The target is a bacterial DUF4186 domain-containing protein, with the sequence: MMIEKLLDSLAKSKFRGSFHLNSKMKDYVKEKGIDKIKSDAYDLIEKRLAPANPLNDGKQTPMRQVHPVFIAQHACGCCCRGCLERIHHIPKNKELSKSEIDYIVEVIMTWIKREMLK

The starting design is a 63-residue minibinder, with the sequence: QTYREMGEQFDGNRRDMRDFLEDMLFDMGFSDEQVRRLIRRFFERSERTTYQEAFEELLREVQ

Here is the predicted structure of the unmutated complex.
Amino acid sequence: MMIEKLLDSLAKSKFRGSFHLNSKMKDYVKEKGIDKIKSDAYDLIEKRLAPANPLNDGKQTPMRQVHPVFIAQHACGCCCRGCLERIHHIPKNKELSKSEIDYIVEVIMTWIKREMLK
Amino acid sequence: QTYREMGEQFDGNRRDMRDFLEDMLFDMGFSDEQVRRLIRRFFERSERTTYQEAFEELLREVQ
């Protein structure tokens, strides 16, 4: 699978591969359920990343373990528009399309599901 | 946790340190030109100090 191969490659990066869900975040995923986490991912990506020129791009995605989606964004290269362009070849300076948002959320949710199996 | 700990692992290995810094700085939203400049400054500093000290200074500048 293309996304699985991409995640395997990103895991080899010493920076990207260093991101993991801690026990608090794994408990949060279990408590809320995968469908709720996916809904949160859509909300966060649509509001914070999808605009052509996002507010505080590069500074808005927390590094702290406060939501599983934020950690996944750093691990997957989905934390800012620059990384989306560099890693995922999604052009910056134009609003994300529906299909681009679907792809980004699929990457994020795939990473989270892999972390839950560890 | 991640920035500081990973920086401590790259003592002596320039290529691995450059790759880590690139990924980190791009993750912070810096442009190609900014990343090149910040990495150049990091290595210039590290020649006069240590990788650890230069990395701490870089973090203070970008956070």

The site combines the target's helical residues K12, F15, R16, S18, H74, C83 and R86 with loop residues including S13, K14, F19, M63, C79 and C80. In the starting complex, binder Y3, F20, D23, M24 and D27 surround target F15, while binder F10, D16 and F20 meet target K14. Binder D27 also reaches target R16, H74 and C79, and binder F26 and D32 engage target R86.

All structures and binding outcomes here are computed predictions, and none has been measured. Each mutant is built on and compared with the template, the best design up to that point.

## Mutant 1: G12S

Checked in silico, G12S looks like a downgrade. Position 12 lies in the binder loop between the first two helices, and neither residue holds a steady contact with the target. The interface therefore offers no explanation, although the turn may need a backbone shape that glycine adopts more easily. The glycine stays.

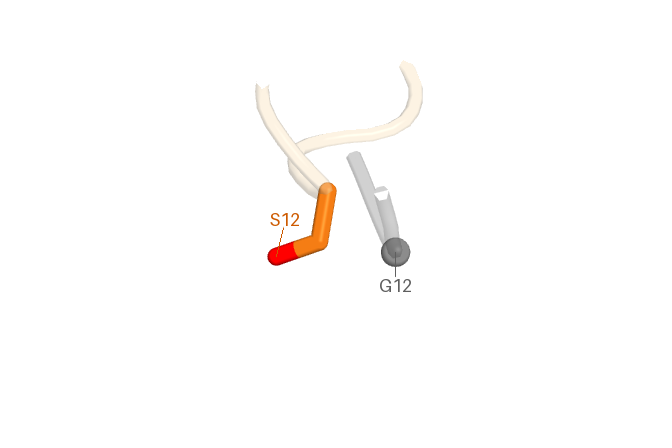
G12S, with the old residue in gray and the new in orange; target residues, blue in these close-ups, are too distant to be drawn. Here and below, any dashes link polar atoms that lie close in one sampled model; only those that persist from model to model count as bonds in the text.

## Mutant 2: F20Q

Applied to this binder, F20Q is predicted to be highly detrimental. From the second helix, the phenylalanine packs against target K14 and F15, whereas glutamine touches only K14. A polar amide is probably a poor substitute for a ring that can cover both a lysine's hydrocarbon stem and another aromatic ring. The template is unchanged.

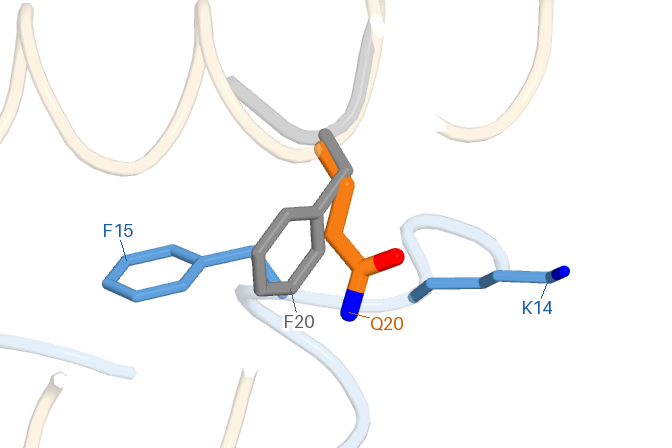
F20Q beside target K14 and F15.

## Mutant 3: R15E and D27N

In a word, the prediction for R15E with D27N is neutral. Both lie in the second helix, where binder position 15 has no steady target contact before or after. Binder D27 forms a salt bridge with target R16, hydrogen-bonds to H74 and packs against F15 and C79. The uncharged asparagine rests only on target C79 and C80, and the binder shifts.

Binder D23 loses its hydrogen bond to target S13, and Y3 and F20 lose some packing. In exchange, binder M6 meets target M63, F10 meets target F15, and D11 makes a backbone hydrogen bond with target K14. These gains may offset the losses. Neither mutation is kept.

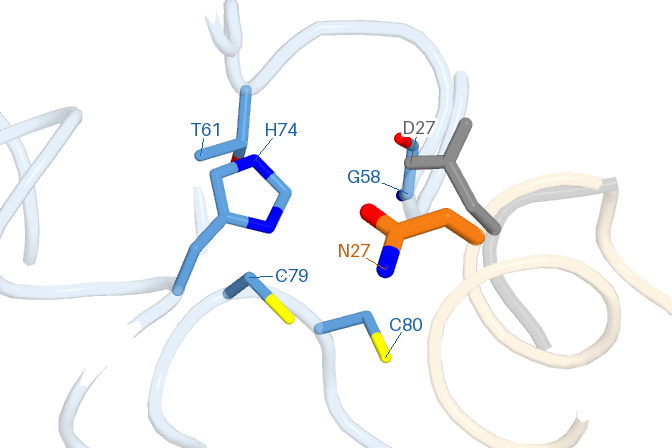
D27N near target G58, T61, H74, C79 and C80, with the old binder laid onto the new pose.

## Mutant 4: T2Q and F10W

Once T2Q and F10W are made, the binder is expected to grip far more loosely than the template. Binder T2, in the N-terminal loop, only grazes target M63, while F10 in the first helix lies against target K14. The mutant has no reliably placed complex. Tryptophan may be too bulky here, but its effect cannot be separated from that of T2Q, and both are discarded.

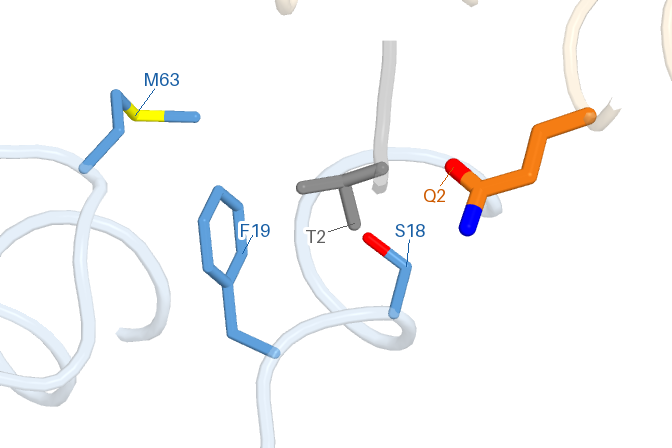
T2Q near target S18, F19 and M63, with the mutant laid onto the template's pose.

## Mutant 5: F10Y

Under F10Y, the predicted interaction is strongly disfavoured. The mutation adds only a hydroxyl to the ring that packs on target K14, yet the binder no longer docks convincingly. Tyrosine and tryptophan are both larger than phenylalanine and carry a polar group, which suggests that this position has little room for either feature. F10 is retained.

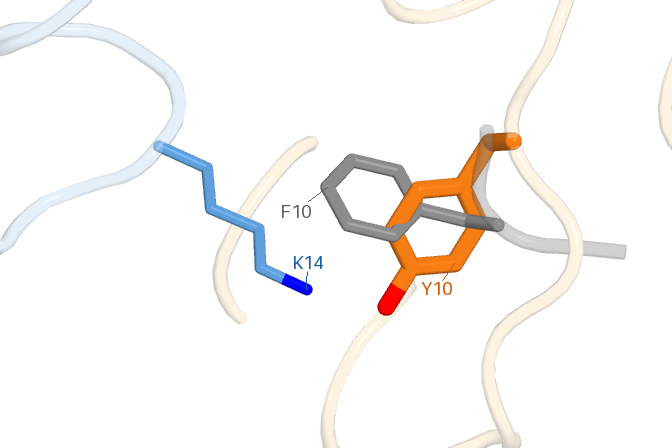
F10Y beside target K14, with the mutant laid onto the template's pose.

## Mutant 6: E8K and D16E

Examined in silico, E8K with D16E appears to be an upgrade. Position 8, in the first helix, makes no steady target contact with either charge. In the second helix, binder E16 preserves the aspartate's salt bridge to target K14, while elsewhere binder D32 loses its bridge to target R86.

Glutamate reaches further and suits helices better than aspartate, and K8 could alter the binder's internal charge balance, so neither mutation can claim the gain alone. Both enter the template.

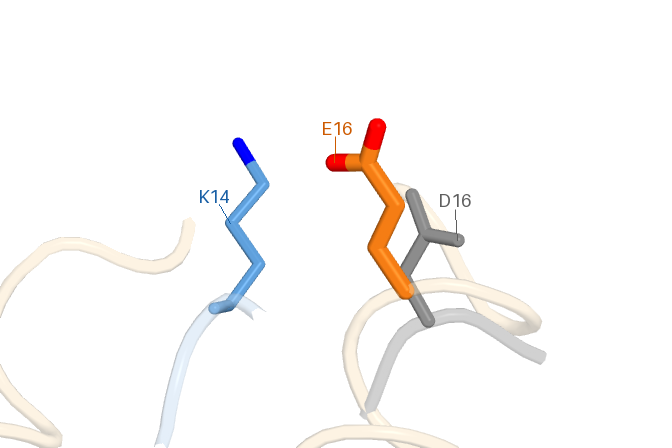
D16E beside target K14.

## Mutant 7: G7A

In this binder, G7A is predicted to be highly beneficial. Neither residue at this first-helix position steadily touches the target, but contacts change elsewhere. Binder F10 picks up packing on target K14, and binder D19 now lies against that lysine and hydrogen-bonds to its backbone. Binder D27 stops packing on target R16 but keeps the salt bridge.

Alanine favours a helix much more than glycine does, so it plausibly steadies the scaffold that presents these side chains. G7A joins E8K and D16E in the template.

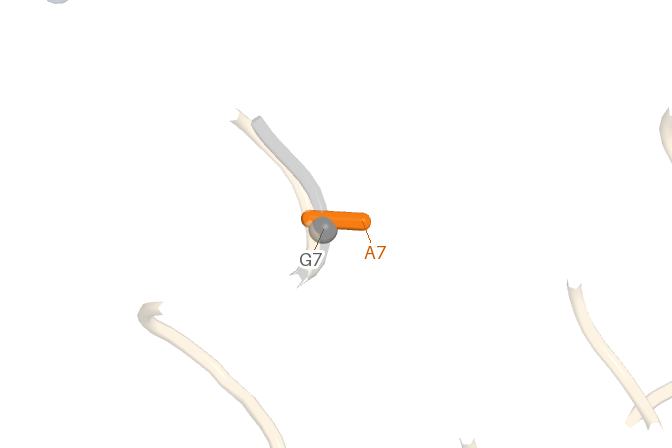
G7A, with no target residue close enough to be drawn.

## Mutant 8: M6L and F20N

The computed verdict on M6L with F20N is much worse. In the template, M6 in the first helix packs on target F15 and F19; leucine touches target F19 and M63 instead. Asparagine at position 20 also gives up target F15, retaining only K14.

Binder E16 and D19 lose their salt bridge and hydrogen bond to target K14, and new contacts from binder F10 and D11 evidently fail to compensate. The result echoes F20Q, although M6L may contribute. Neither is carried forward.

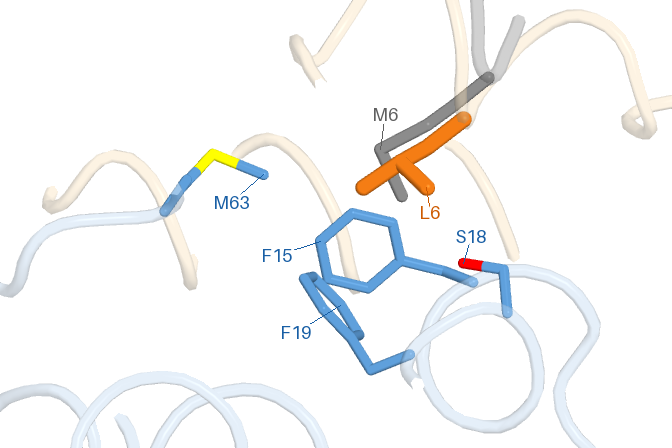
M6L among target F15, S18, F19 and M63.

## Mutant 9: F26S and D27M

With F26S and D27M in place, the modelled grip is far looser than the template's. These second-helix neighbours normally supply a ring against target R86 and a carboxylate for target R16 and H74. Serine is too small to replace the ring, methionine cannot form the salt bridge, and no dependable pose emerges. Either change could be responsible, and both are dropped.

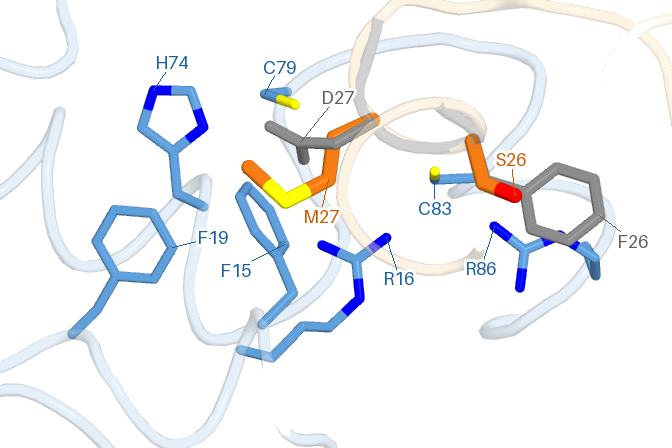
F26S and D27M near target F15, R16, F19, H74, C79, C83 and R86, with the mutant laid onto the template's pose.

## Mutant 10: D23A and F26L

Under D23A and F26L, binding is predicted to be heavily disfavoured. The second helix docks in a different arrangement. Alanine packs on target F15 and M63 but cannot make the aspartate's hydrogen bond to target S13, and leucine meets target C80 instead of R86. That bond and the ring against arginine may both help to position the helix, though their roles are not separated here. The template stands.

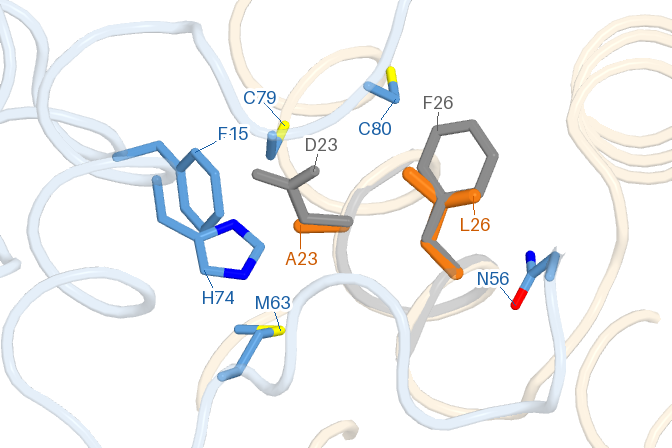
D23A and F26L near target F15, N56, M63, H74, C79 and C80, with the old binder laid onto the new pose.

## Mutant 11: M6V

Tested in silico, M6V looks like a large downgrade. Methionine extends from the first helix to target F15 and F19, whereas valine merely brushes target K14 and S18. Binder E16 and D19 also lose their polar links to target K14, although binder D27 gains packing on target R16 and H74. A long, flexible side chain seems to fit this aromatic patch better than a short, branched one. M6 is kept.

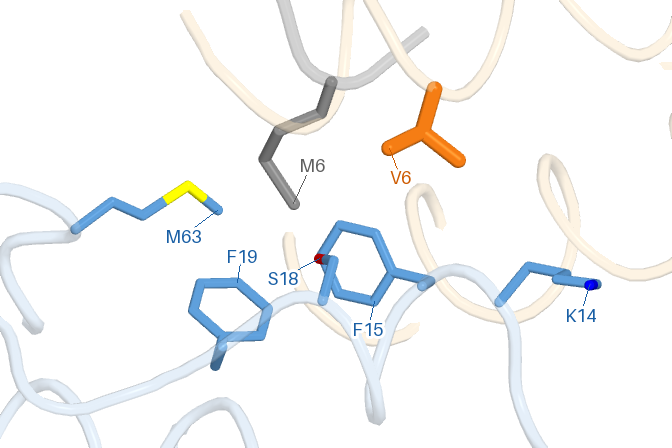
M6V among target K14, F15, S18, F19 and M63.

## Mutant 12: F20Q

Applied to the current template, F20Q is predicted to be very damaging. Glutamine again keeps target K14 and loses F15. Binder M6 also leaves target F19, F10 leaves target K14, and D19 loses its backbone hydrogen bond, while binder D27 adds packing on target R16 and H74. The same outcome on two templates suggests that the ring is a central support of this interface, and it remains in place.

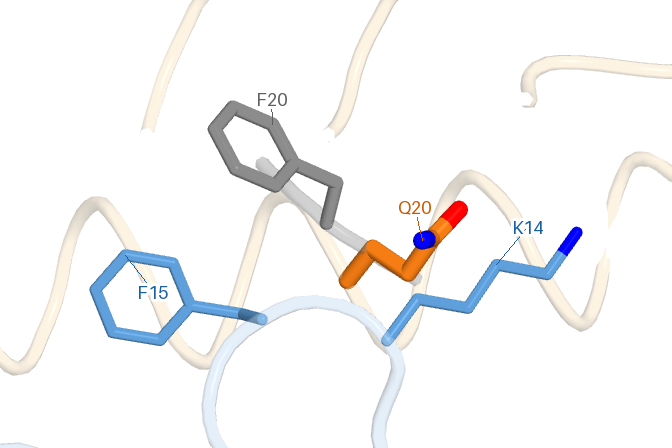
F20Q on the current template, beside target K14 and F15.

## Mutant 13: D19Q

Summed up briefly, D19Q is computed to be far worse. Binder D19, in the second helix, packs on target K14 and hydrogen-bonds to its backbone, but glutamine holds no steady target contact. Extra packing by binder M6 and D27 does not make up for this. The short carboxylate probably has the reach and charge to suit a backbone NH beside a lysine, so the template keeps it.

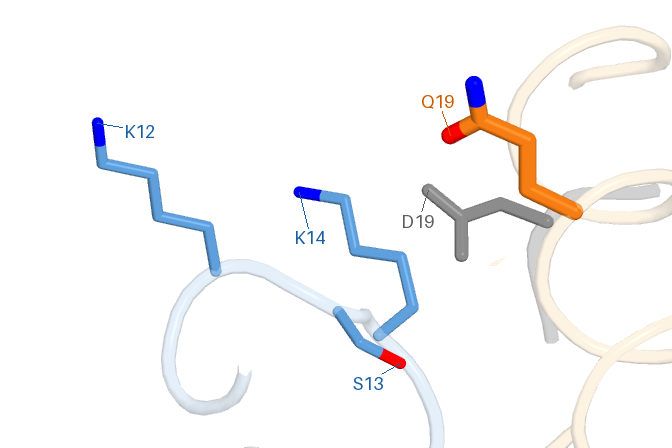
D19Q near target K12, S13 and K14.

## Mutant 14: Q1R and M24K

Once Q1R and M24K are introduced, the binder is expected to hold the target much more weakly. The terminal Q1 barely reaches target S18 and M63, while M24 in the second helix packs on target F15. The mutant finds no credible docking position. Placing a charge in the hydrophobic cluster is the likelier cause, though Q1R also adds positive charge near an already basic site. Both are rejected.

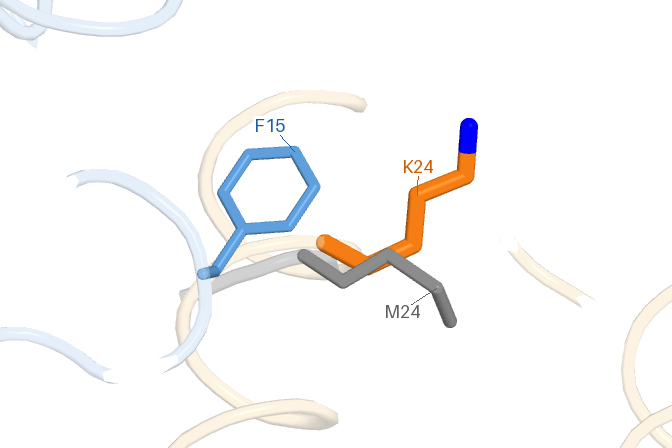
M24K beside target F15, with the mutant laid onto the template's pose.

## Mutant 15: E16M

Under E16M, the modelled interaction is disfavoured. Methionine at this second-helix position still packs on target K14 but cannot form the glutamate's salt bridge. The charge pair thus appears to add something beyond packing, and the surviving contact may explain why the penalty is less severe than for D19Q. Binder E16 stays.

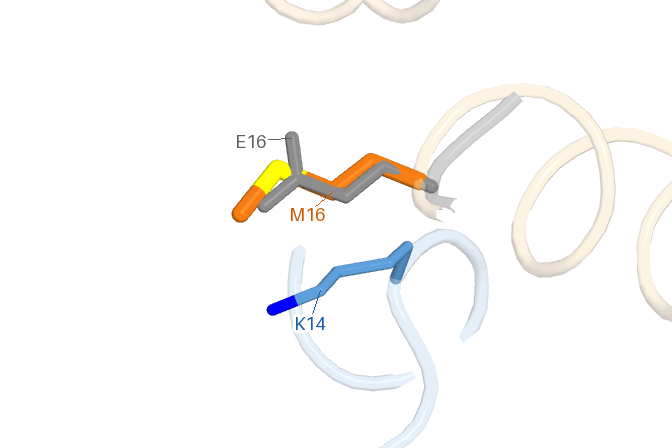
E16M beside target K14.

## Mutant 16: M24V and D27E

Assessed in silico, M24V with D27E looks like a major downgrade. Both second-helix residues pack on target F15 in the template, with D27 also bonding to target R16 and H74. The mutations preserve hydrophobicity and charge, yet the complex cannot be placed with confidence. Valine may be too short or glutamate too long, and the pair does not reveal which. Neither is adopted.

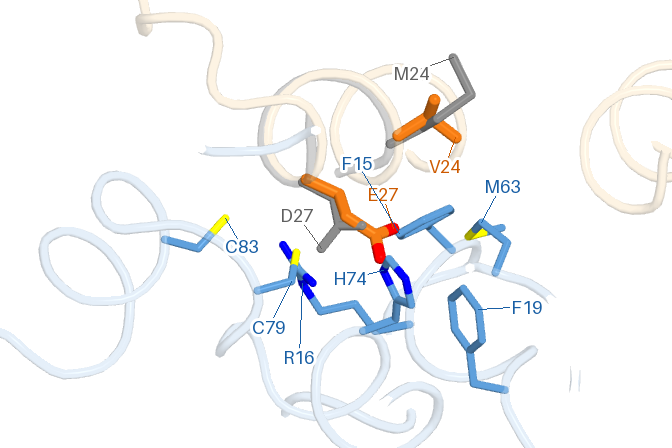
M24V and D27E near target F15, R16, F19, M63, H74, C79 and C83, with the mutant laid onto the template's pose.

## The final design and what the target favours

The best design is mutant 7, which carries G7A, E8K and D16E. It is predicted to bind far better than the starting design, through a confidently modelled interface.

Its sequence is: QTYREMAKQFDGNRREMRDFLEDMLFDMGFSDEQVRRLIRRFFERSERTTYQEAFEELLREVQ

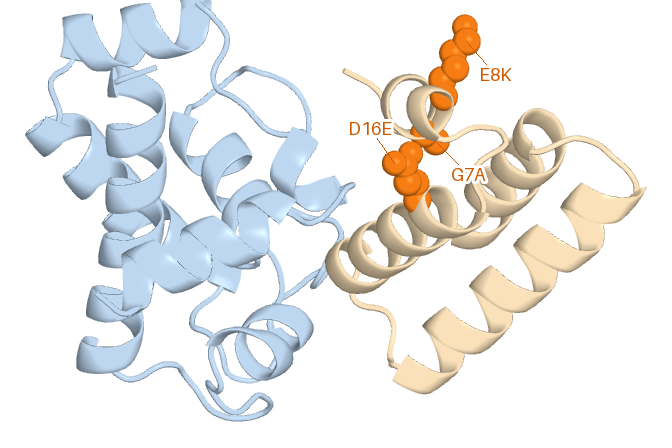
The final complex, with the target in pale blue, the binder in pale orange and the side chains that differ from the start as orange spheres.

The predictions favour a binder that encloses target K14 and F15. Around F15, this means phenylalanine at binder position 20 and a long methionine at 6, supported by Y3 and M24. Around K14, it means phenylalanine at 10, an acidic residue at 16 and aspartate at 19. Behind these contacts, alanine is preferred to glycine at helical position 7, while glycine is preferred to serine at loop position 12.

The rest of the interface uses binder D23 against target S13, F26 against target R86, and D27 against target R16 and H74. These three, like M24, were changed only in pairs, so their individual requirements are less certain, and D27N is tolerated alongside R15E in a shifted pose. The changes the predictions most clearly discourage are a polar amide at binder position 20, a short branched residue at 6, an added hydroxyl at 10, and loss of the carboxylate at 16 or 19.